The target was the bacterial Coenzyme Q-binding protein COQ10 START domain-containing protein.

Target sequence: MRNILKRTVLLGLAFGVLGMGLNLTAPPAQSTSKIDVRLLDQGDGRPKTVKAVGLINVPIAKVWKALTNYADYQKFMPKIASSKLEARKGNLAQATLMLDVPWPFTGTWYTNKYVETPSVHSIRWSMLKGSIKHNEGSWQLKAQGKATYATYTVTADLGVPVIPKWMYGEVTKSTIPSIFEAVEKYSVRL

Starting minibinder sequence: ESKVMKKLKKKLKKIKEKFKKKNGGNDDDDDDFEAKHEAVFKLFDEFKDEFKKDGTLDELIKYFFQ

This is the structural model for those sequences.
């Protein structure tokens, strides 16, 4: 039990810093959509979940194609050194991801099972095995005109303390928007 | 690159070499998983005030997490 609290979390957690009161009247012509990032903490020792909501300026069919192309994650997803589609049967897929991170985090990998629900543009995953203790998350997409309203969640536990609490907000704020940007850049050309 | 980030990288290299020597010259030995992560966690904490004062926390984050 003690180690679970210390094992939160590389990438995708923010503590004490949530995107509140975003100014949605900001001028147009931004390079990427604003991403509202929140840390969901139940306060009961369970690993924390990062939830991010934002607009991807690409039609939903292309975004869906990008997010379900697990073999290509190494081409566009931040900090993915390699990705391999291990199996696919209909809407069930398994893929192994190896992270591109410097020492001491070298050798971080996991195999996820992905459950796709195309009728509602939902993807959920959980970890089958890996060098970390826990990984799960989701994408939920909704068409919004010619763009995609996307909700992303991730809960990850490396099994050891990774960063001090004072770094949580800045790491989360800088890494989660890059995922949305990467998906947008890759999917637009599909 | 800031002087703070250069100082951190120099200390990181020394920590890495310490673990390499301990493991017979192999720096990718996972037997020291907890110890090496703890050492780097403490290094981040050590540099908290320097990064905040210098305004260069973004360089640290870019190196490890972006």
């Amino acid at each position: 039990m003690r180690n679970i609290l210390k094992r939160t979390v590389l990438l995708g957690l923010a503590f004490g810093v949530l995107g509140m009161g975003l100014n949605l009247t900001a001028p147009p012509a931004q390079s990427t959509s604003k991403i509202d990032v929140r840390l969901l903490d139940q306060g009961d020792g369970r690993p924390k979940t990062v939830k991010a909501v934002g607009l991807i300026n690409v039609p939903i069919a292309k975004v869906w194609k990008a997010l379900t192309n697990y073999a290509d994650y190494q081409k566009f997803m931040p900090k993915i050194a390699s990705s391999k589609l291990e199996a696919r049967k209909g809407n069930l897929a398994q893929a192994t991801l190896m992270l591109d991170v410097p020492w001491p985090f070298t050798g971080t990998w996991y195999t996820n099972k992905y459950v796709e629900t195309p009728s509602v543009h939902s993807i959920r995953w959980s970890m089958l095995k890996g060098s970390i203790k826990h990984n799960e998350g989701s994408w939920q997409l909704k068409a919004q005109g010619k763009a995609t309203y996307a909700t992303y969640t991730v809960t990850a536990d490396l099994g050891v303390p990774v960063i001090p609490k004072w770094m949580y907000g800045e790491v989360t704020k800088s890494t989660i928007p890059s995922i949305f940007e990467a998906v947008e850049k890759y999917s637009v050309r599909l | 690159e800031s002087k703070v980030m250069k100082k951190l990288k120099k200390k990181l290299k020394k920590i890495k070499e310490k673990f390499k020597k301990k493991n017979g010259g192999n720096d990718d030995d996972d037997d020291d998983f907890e110890a090496k992560h703890e050492a780097v966690f403490k290094l981040f904490d050590e540099f908290k005030d320097e990064f905040k004062k210098d305004g260069t926390l973004d360089e640290l984050i870019k190196y490890f997490f972006q």

All structures and binding effects described here were predicted by computation, and none was measured experimentally.

The predicted binding call for the binder mutant Lys36Val+Lys48Thr was a large loss. Both lysines lay in helix 2, with Lys36 against target Trp103 and Pro104, and Lys48 against target Trp166. The mutant could not be placed reliably on the target. Short, β-branched side chains may have lacked the reach to cover these tryptophans, although the two effects could not be separated. The starting design remained the baseline.

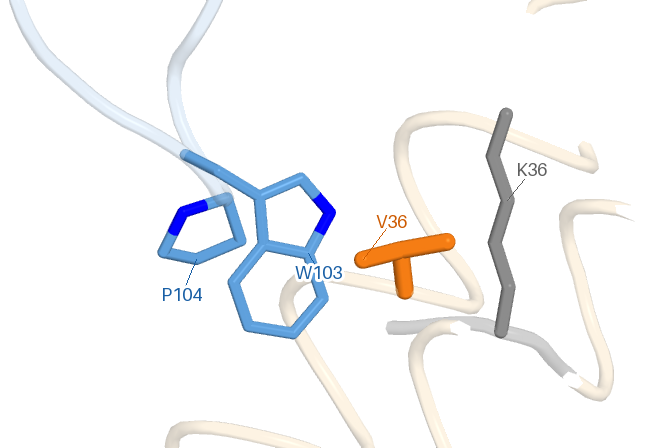
Lys36Val near target Trp103 and Pro104, with the old side chain in gray, the new one in orange and target residues in blue. Here and below, any dashes link polar atoms that lie close in one sampled model; only those that persist from model to model count as bonds in the text.

In our computational screen, Phe41Leu+Asp45Glu was predicted to leave binding about unchanged. In helix 2, Leu41 kept the phenylalanine's contacts with target Pro161, Ile163 and Pro164 but lost Val162. Glu45, like the aspartate, rested against target Pro164 and hydrogen-bonded to Trp166. Both substitutions largely preserved the original chemistry, and neither was carried forward.

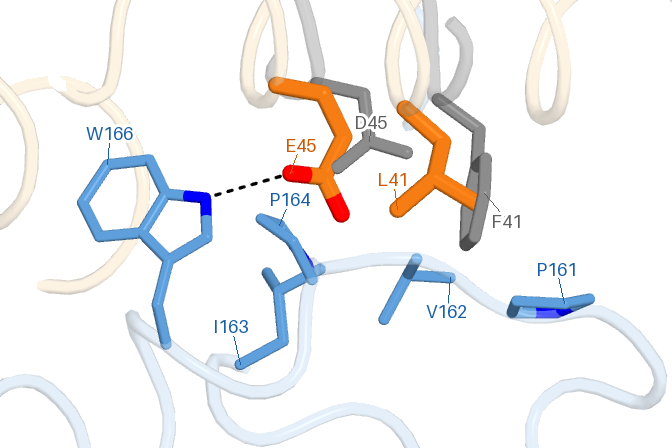
Phe41Leu+Asp45Glu beside target Pro161 to Pro164 and Trp166.

Introduced into the binder, Val40Trp gave a predicted affinity that was severely compromised. The helix 2 valine had sat against target Trp103 and Pro104, and no dependable binding mode emerged once it was replaced. The indole was probably too large for this space. Val40 was retained.

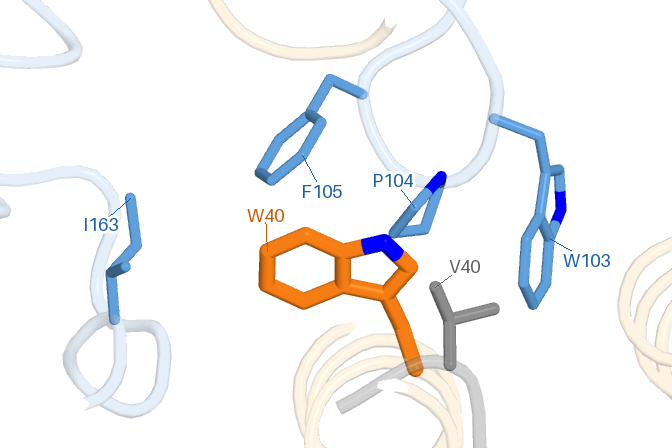
Val40Trp with target Trp103, Pro104, Phe105 and Ile163.

Against the target, Phe19Trp+Leu57Lys made for a worse binder in the prediction. Trp19 in helix 1 still met target Trp103, and Lys57 in helix 3 still met target Trp166 and Glu170, but the binder shifted position. Placing a positive charge near the glutamate evidently did not rescue the pair. The contacts did not show which substitution was responsible, and both were dropped.

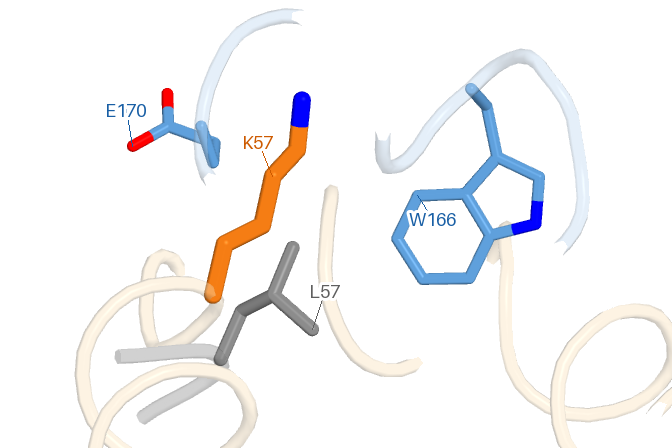
Leu57Lys beside target Trp166 and Glu170.

The computed binding call for Lys16Arg+Leu60Ala was essentially no change. Arg16 in helix 1 preserved the contact with target Trp103, whereas Ala60 in helix 3 gave up the leucine's contact with target Met167. Elsewhere, binder Phe51 reached target Trp166, binder Asp58 approached the like-charged target Glu170, and binder His37 left target Pro104. These changes may have offset one another, and the baseline was kept.

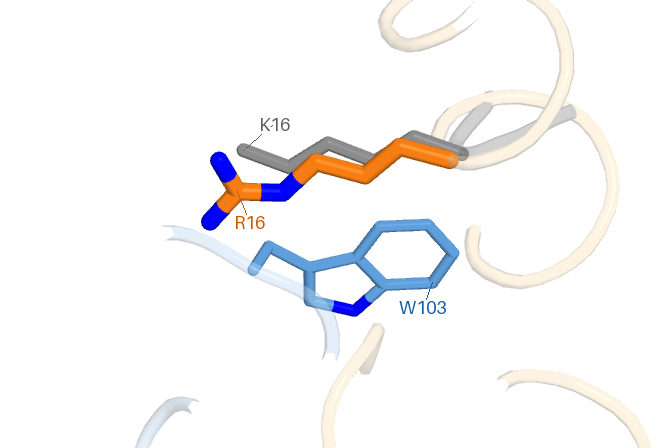
Lys16Arg beside target Trp103.

Our screen predicted that Leu12Ile+Gln66Leu would strengthen binding. Ile12 in helix 1 contacted target Trp103, as the leucine had. At the C-terminus, Leu66 exchanged the glutamine's hydrogen bond to the target Ser174 backbone for contact with both Ser174 and Thr175. Binder Asp29 also gained a hydrogen bond to target Thr106, and binder Phe41 reached target Phe105 and Met167, while some contacts with target Pro104, Val160 and Pro161 lapsed. The gain may have reflected this wider resettling and could not be assigned to either substitution. The mutant became the baseline.

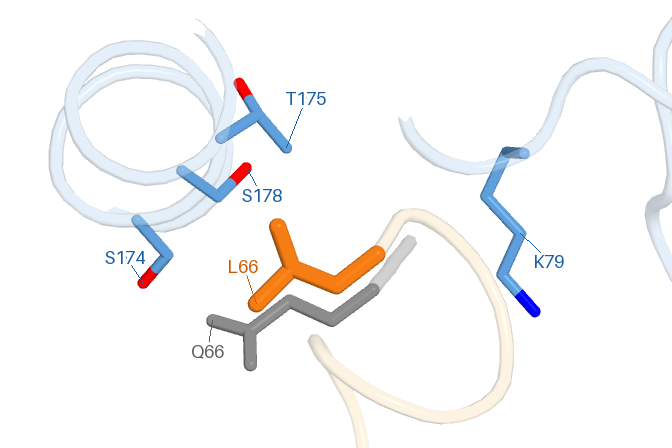
Gln66Leu with target Lys79, Ser174, Thr175 and Ser178.

Introduced into this baseline, Ile15Phe+Tyr63Lys gave a modelled affinity that was greatly reduced. Phe15 in helix 1 stayed against target Trp103, and Lys63 in helix 3 kept both the backbone hydrogen bond to target Lys79 and the contact with Pro102. The bond from binder Asp29 to target Thr106 disappeared, but the contacts hardly explained so large a loss. Crowding at Trp103 or repulsion from Lys79 was possible. Neither substitution was kept.

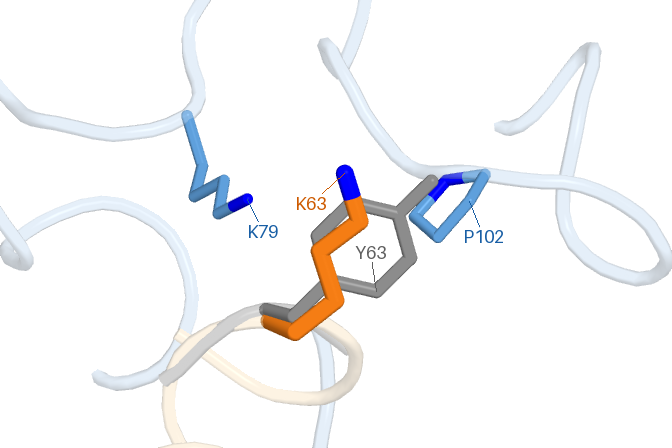
Tyr63Lys near target Lys79 and Pro102, with the old binder overlaid on the new pose.

Against the target, Glu34Trp+Phe64Asn was predicted to make a much worse binder. Glu34 in helix 2 had only grazed target Pro161, whereas Trp34 lay against Val160 and Pro161. In helix 3, Asn64 kept target Pro102, met Lys79 and hydrogen-bonded to the Asp100 backbone, but lost the phenylalanine's contact with Phe105. The binder moved, and its hydrogen bonds to target Thr106 and Lys79 broke. A polar amide may have been a poor replacement for a ring on this hydrophobic loop, though Trp34 could have contributed. The baseline stood.

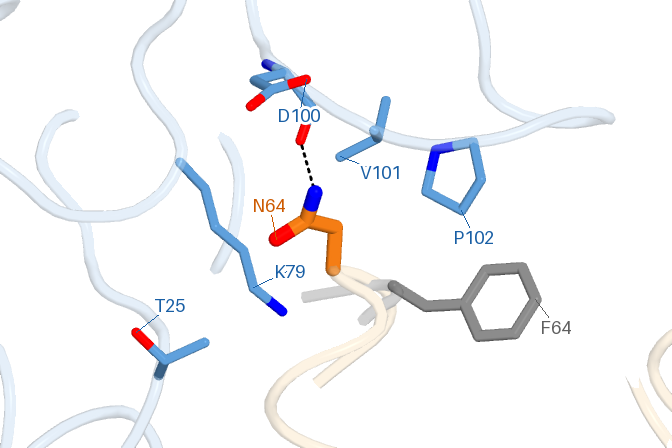
Phe64Asn near target Lys79, Asp100, Val101 and Pro102, with the old binder overlaid on the new pose.

The predicted call for Ile12Leu+Phe41Tyr was no appreciable change. The restored Leu12 still touched target Trp103. Tyr41 kept target Ile163 and Pro164 and added Pro161, but lost Phe105, Val160 and Met167. Other binder residues gained nonpolar contacts, possibly compensating for lost hydrogen bonds to target Thr106 and Lys79. The mutant was not adopted.

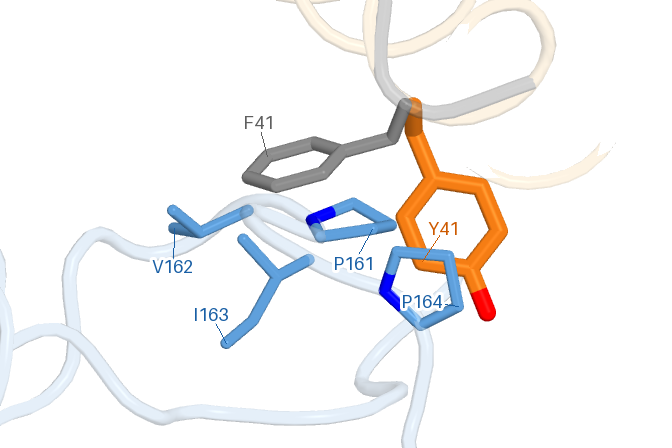
Phe41Tyr beside target Pro161 to Pro164, with the old binder overlaid on the new pose.

In our computational screen, Phe44Tyr+Leu60Ala was predicted to weaken binding sharply. Phe44 in helix 2 had rested against target Trp166 and Met167, while Leu60 only brushed Trp166. The mutant yielded no credible complex. Because Ala60 had been tolerated in an earlier background, burial of the tyrosine hydroxyl was the likelier cause, although it was not tested alone. Both substitutions were discarded.

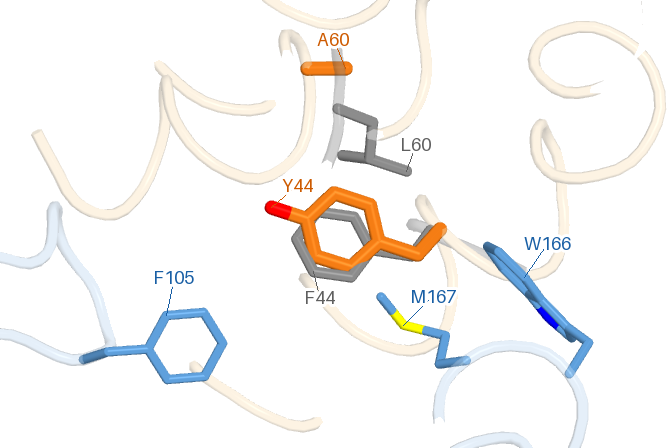
Phe44Tyr+Leu60Ala near target Phe105, Trp166 and Met167, with the mutant overlaid on the earlier design's pose.

Introduced into helix 2, Phe33Lys+His37Tyr gave a computed affinity that was improved. Lys33 left the phenylalanine's contact with target Val160 and instead hydrogen-bonded to the target Ser131 backbone. Tyr37 retained the histidine's contacts with target Pro104, Phe105 and Val160. The new polar anchor and a larger ring between the two hydrophobic loops were both plausible contributors. The pair was carried forward as the new baseline.

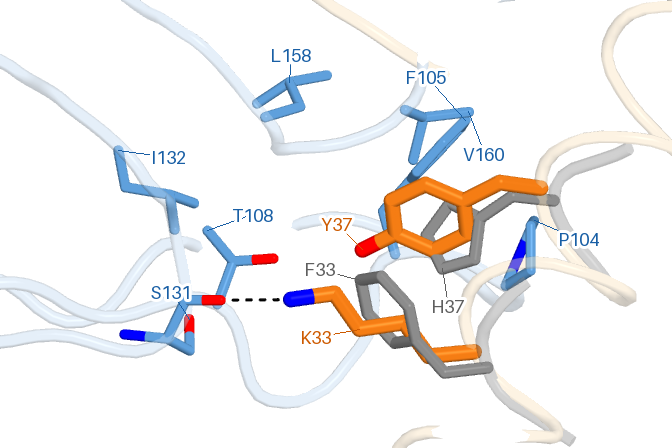
Phe33Lys+His37Tyr with target Pro104, Phe105, Ser131, Leu158 and Val160.

Against the target, Ile15Leu+Leu66Gln made for a binder of about the same predicted strength. Leu15 maintained the contact with target Trp103. Gln66 hydrogen-bonded to target Ser174 and touched Ser178, in place of the leucine's contacts with Ser174 and Thr175. This polar patch thus appeared to accept either side chain, which cautioned against crediting the earlier gain to Leu66 alone. The baseline was unchanged.

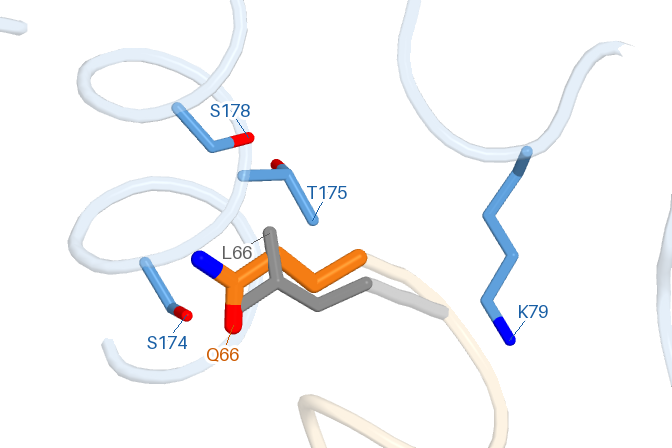
Leu66Gln with target Lys79, Ser174, Thr175 and Ser178.

The modelled binding call for Glu38Asp was little or no change. Shortening this helix 2 side chain removed its contact with target Val162 and left only a glancing approach to Pro161. Binder Tyr37 and Phe41 picked up target Leu11, while binder Phe44 lost target Phe105. The Val162 contact seemed dispensable, but Glu38 was kept.

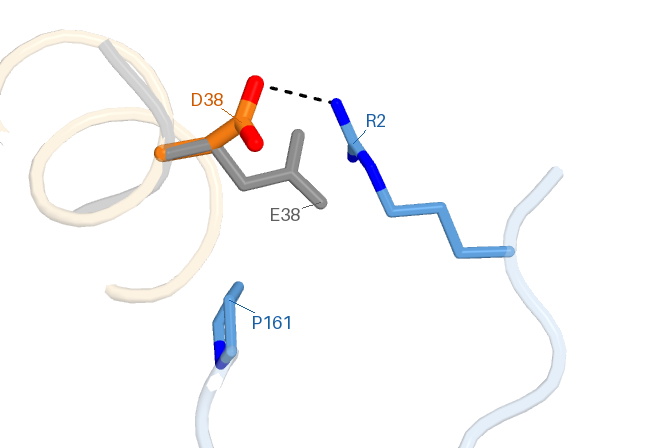
Glu38Asp near target Arg2 and Pro161, with the old binder overlaid on the new pose.

Our screen predicted that Ile15Tyr+Phe44Thr would weaken binding greatly. Ile15 had contacted target Trp103, and Phe44 had bridged target Phe105 and Met167. No trustworthy placement was found for the mutant. Threonine probably left the hydrophobic site underfilled, and tyrosine may have crowded position 15. Each position had already figured in a large loss, so neither could be singled out. The mutant was set aside.

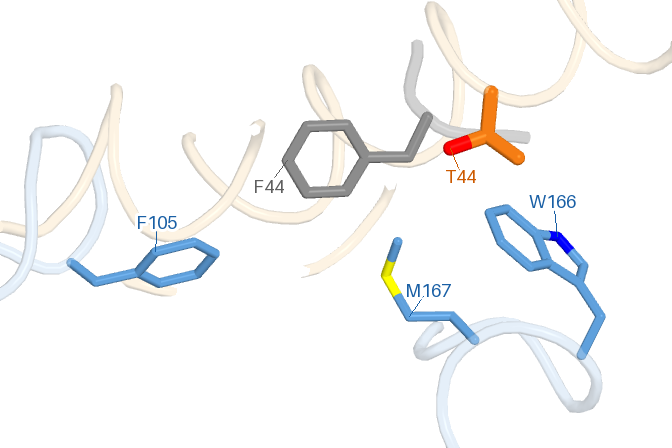
Phe44Thr near target Phe105, Trp166 and Met167, with the mutant overlaid on the earlier design's pose.

Introduced into the binder, Asp45Gln+Phe65Trp gave a predicted affinity that was roughly conserved. Gln45 lost target Pro164 but kept the hydrogen bond to Trp166, suggesting that this bond did not require a charge. Trp65 in helix 3 retained target Val171 but lost Phe105 and Met167. The binder shifted, and its Leu66 moved from target Ser174 to Val101 and Phe105, perhaps making up the difference. Neither substitution was adopted.

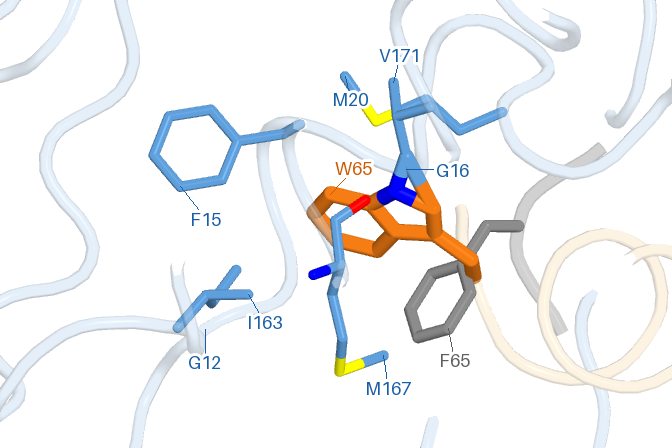
Phe65Trp near target Phe15, Ile163, Met167 and Val171, with the old binder overlaid on the new pose.

Against the target, Lys36Arg made for an essentially unchanged binder in the model. Arg36 kept the lysine's contact with target Trp103 and added Pro104, including a hydrogen bond to its backbone. Binder Asp27 and Asp28 also formed hydrogen bonds to target Trp103 and Thr106, respectively. These additions brought no clear predicted benefit, possibly because exposed polar groups bond to water just as readily. Lys36 was retained.

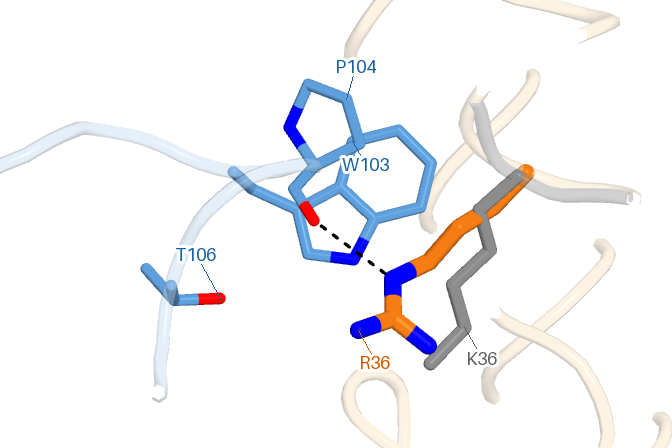
Lys36Arg with target Trp103, Pro104 and Thr106, with the old binder overlaid on the new pose.

The predicted binding call for Leu60Tyr+Phe65Val was a loss. In helix 3, Tyr60 made firmer contact with target Met167 than the leucine had, but Val65 kept only target Val171, losing Phe105 and Met167. Binder Val40 and Leu66 also left target Trp103 and Ser174, respectively. The tolerated Trp65 had lost the same partners, so reduced bulk at position 65 or crowding by Tyr60 was a likelier explanation than those contacts alone. The baseline was kept.

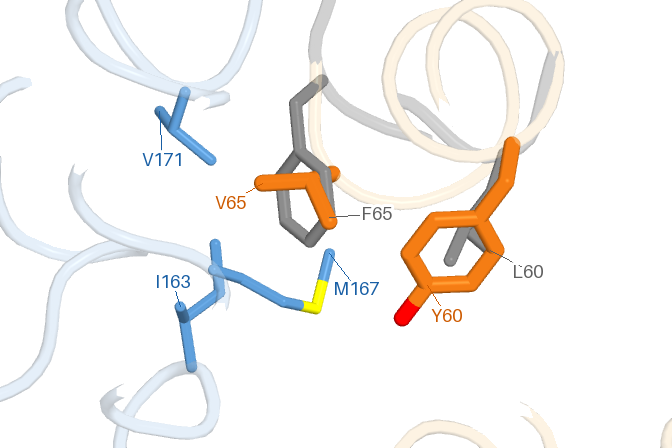
Leu60Tyr+Phe65Val near target Ile163, Met167 and Val171, with the old binder overlaid on the new pose.

In our computational screen, Phe41Lys was predicted to strengthen binding. The phenylalanine had contacted target Phe105, Ile163, Pro164 and Met167, whereas the lysine lay along Pro161, Val162, Ile163 and Pro164. Binder Glu34, Tyr37 and Phe44 gained target Val160, Val162 and Ile163, respectively, although Phe44 lost Phe105 and binder Phe65 lost Met167. Leucine and tyrosine had met much the same stretch in double mutants without benefit, so the contacts did not fully explain the gain. A flexible chain may have followed the loop while leaving its charge in solvent. The substitution was kept.

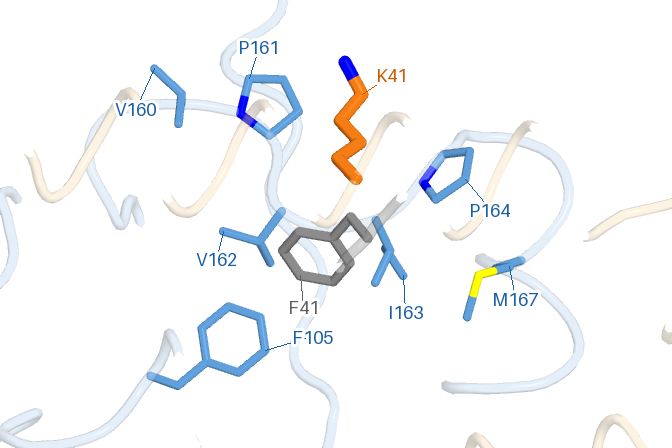
Phe41Lys with target Phe105, Val160 to Pro164 and Met167.

The best design overall carried Leu12Ile+Phe33Lys+His37Tyr+Phe41Lys+Gln66Leu. It was predicted to bind far better than the starting design, with a confidently modelled interface.

Final sequence: ESKVMKKLKKKIKKIKEKFKKKNGGNDDDDDDKEAKYEAVKKLFDEFKDEFKKDGTLDELIKYFFL

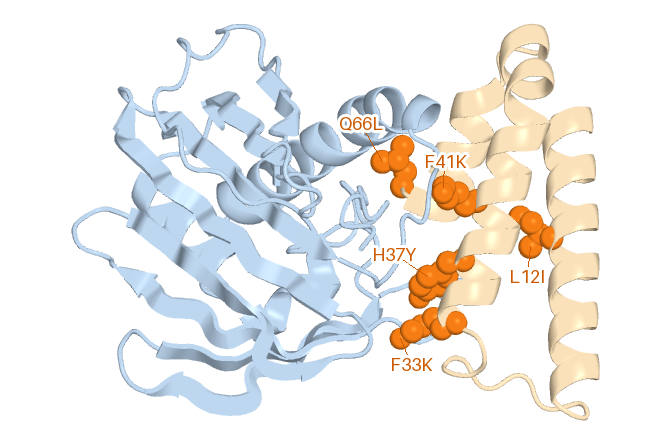
The final complex, with the target in pale blue, the binder in pale orange and the side chains that differ from the start as orange spheres.

The predictions favored a binder that covered two hydrophobic stretches of the target, Pro102 to Phe105 and Val160 to Val171. Target Trp103 was surrounded by binder positions 12, 15, 16, 19 and 36, with isoleucine or leucine suiting 12 and 15, and lysine or arginine suiting 16 and 36. A small Val40 lay against target Pro104, and binder Tyr37 spanned both stretches. Binder Phe44, Phe64 and a large aromatic residue at 65 supplied the central nonpolar contacts, flanked by Leu57 and Ile61. Around these, the favored design used Lys41 along target Pro161 to Pro164, Lys33 at the target Ser131 backbone, and a hydrogen-bond acceptor at 45 for target Trp166. Binder positions 38 and 66 appeared permissive.

The clearest substitution to avoid was tryptophan at binder position 40. With less certainty, because they were tested only in pairs, the predictions also disfavored aromatic residues at 15, hydroxyl-bearing residues at 44, short branched residues at 36, 48 and 65, asparagine at 64, tryptophan at 19 and 34, tyrosine at 60, and lysine at 57 and 63. Additional hydrogen bonds at the interface edge did not by themselves ensure stronger predicted binding.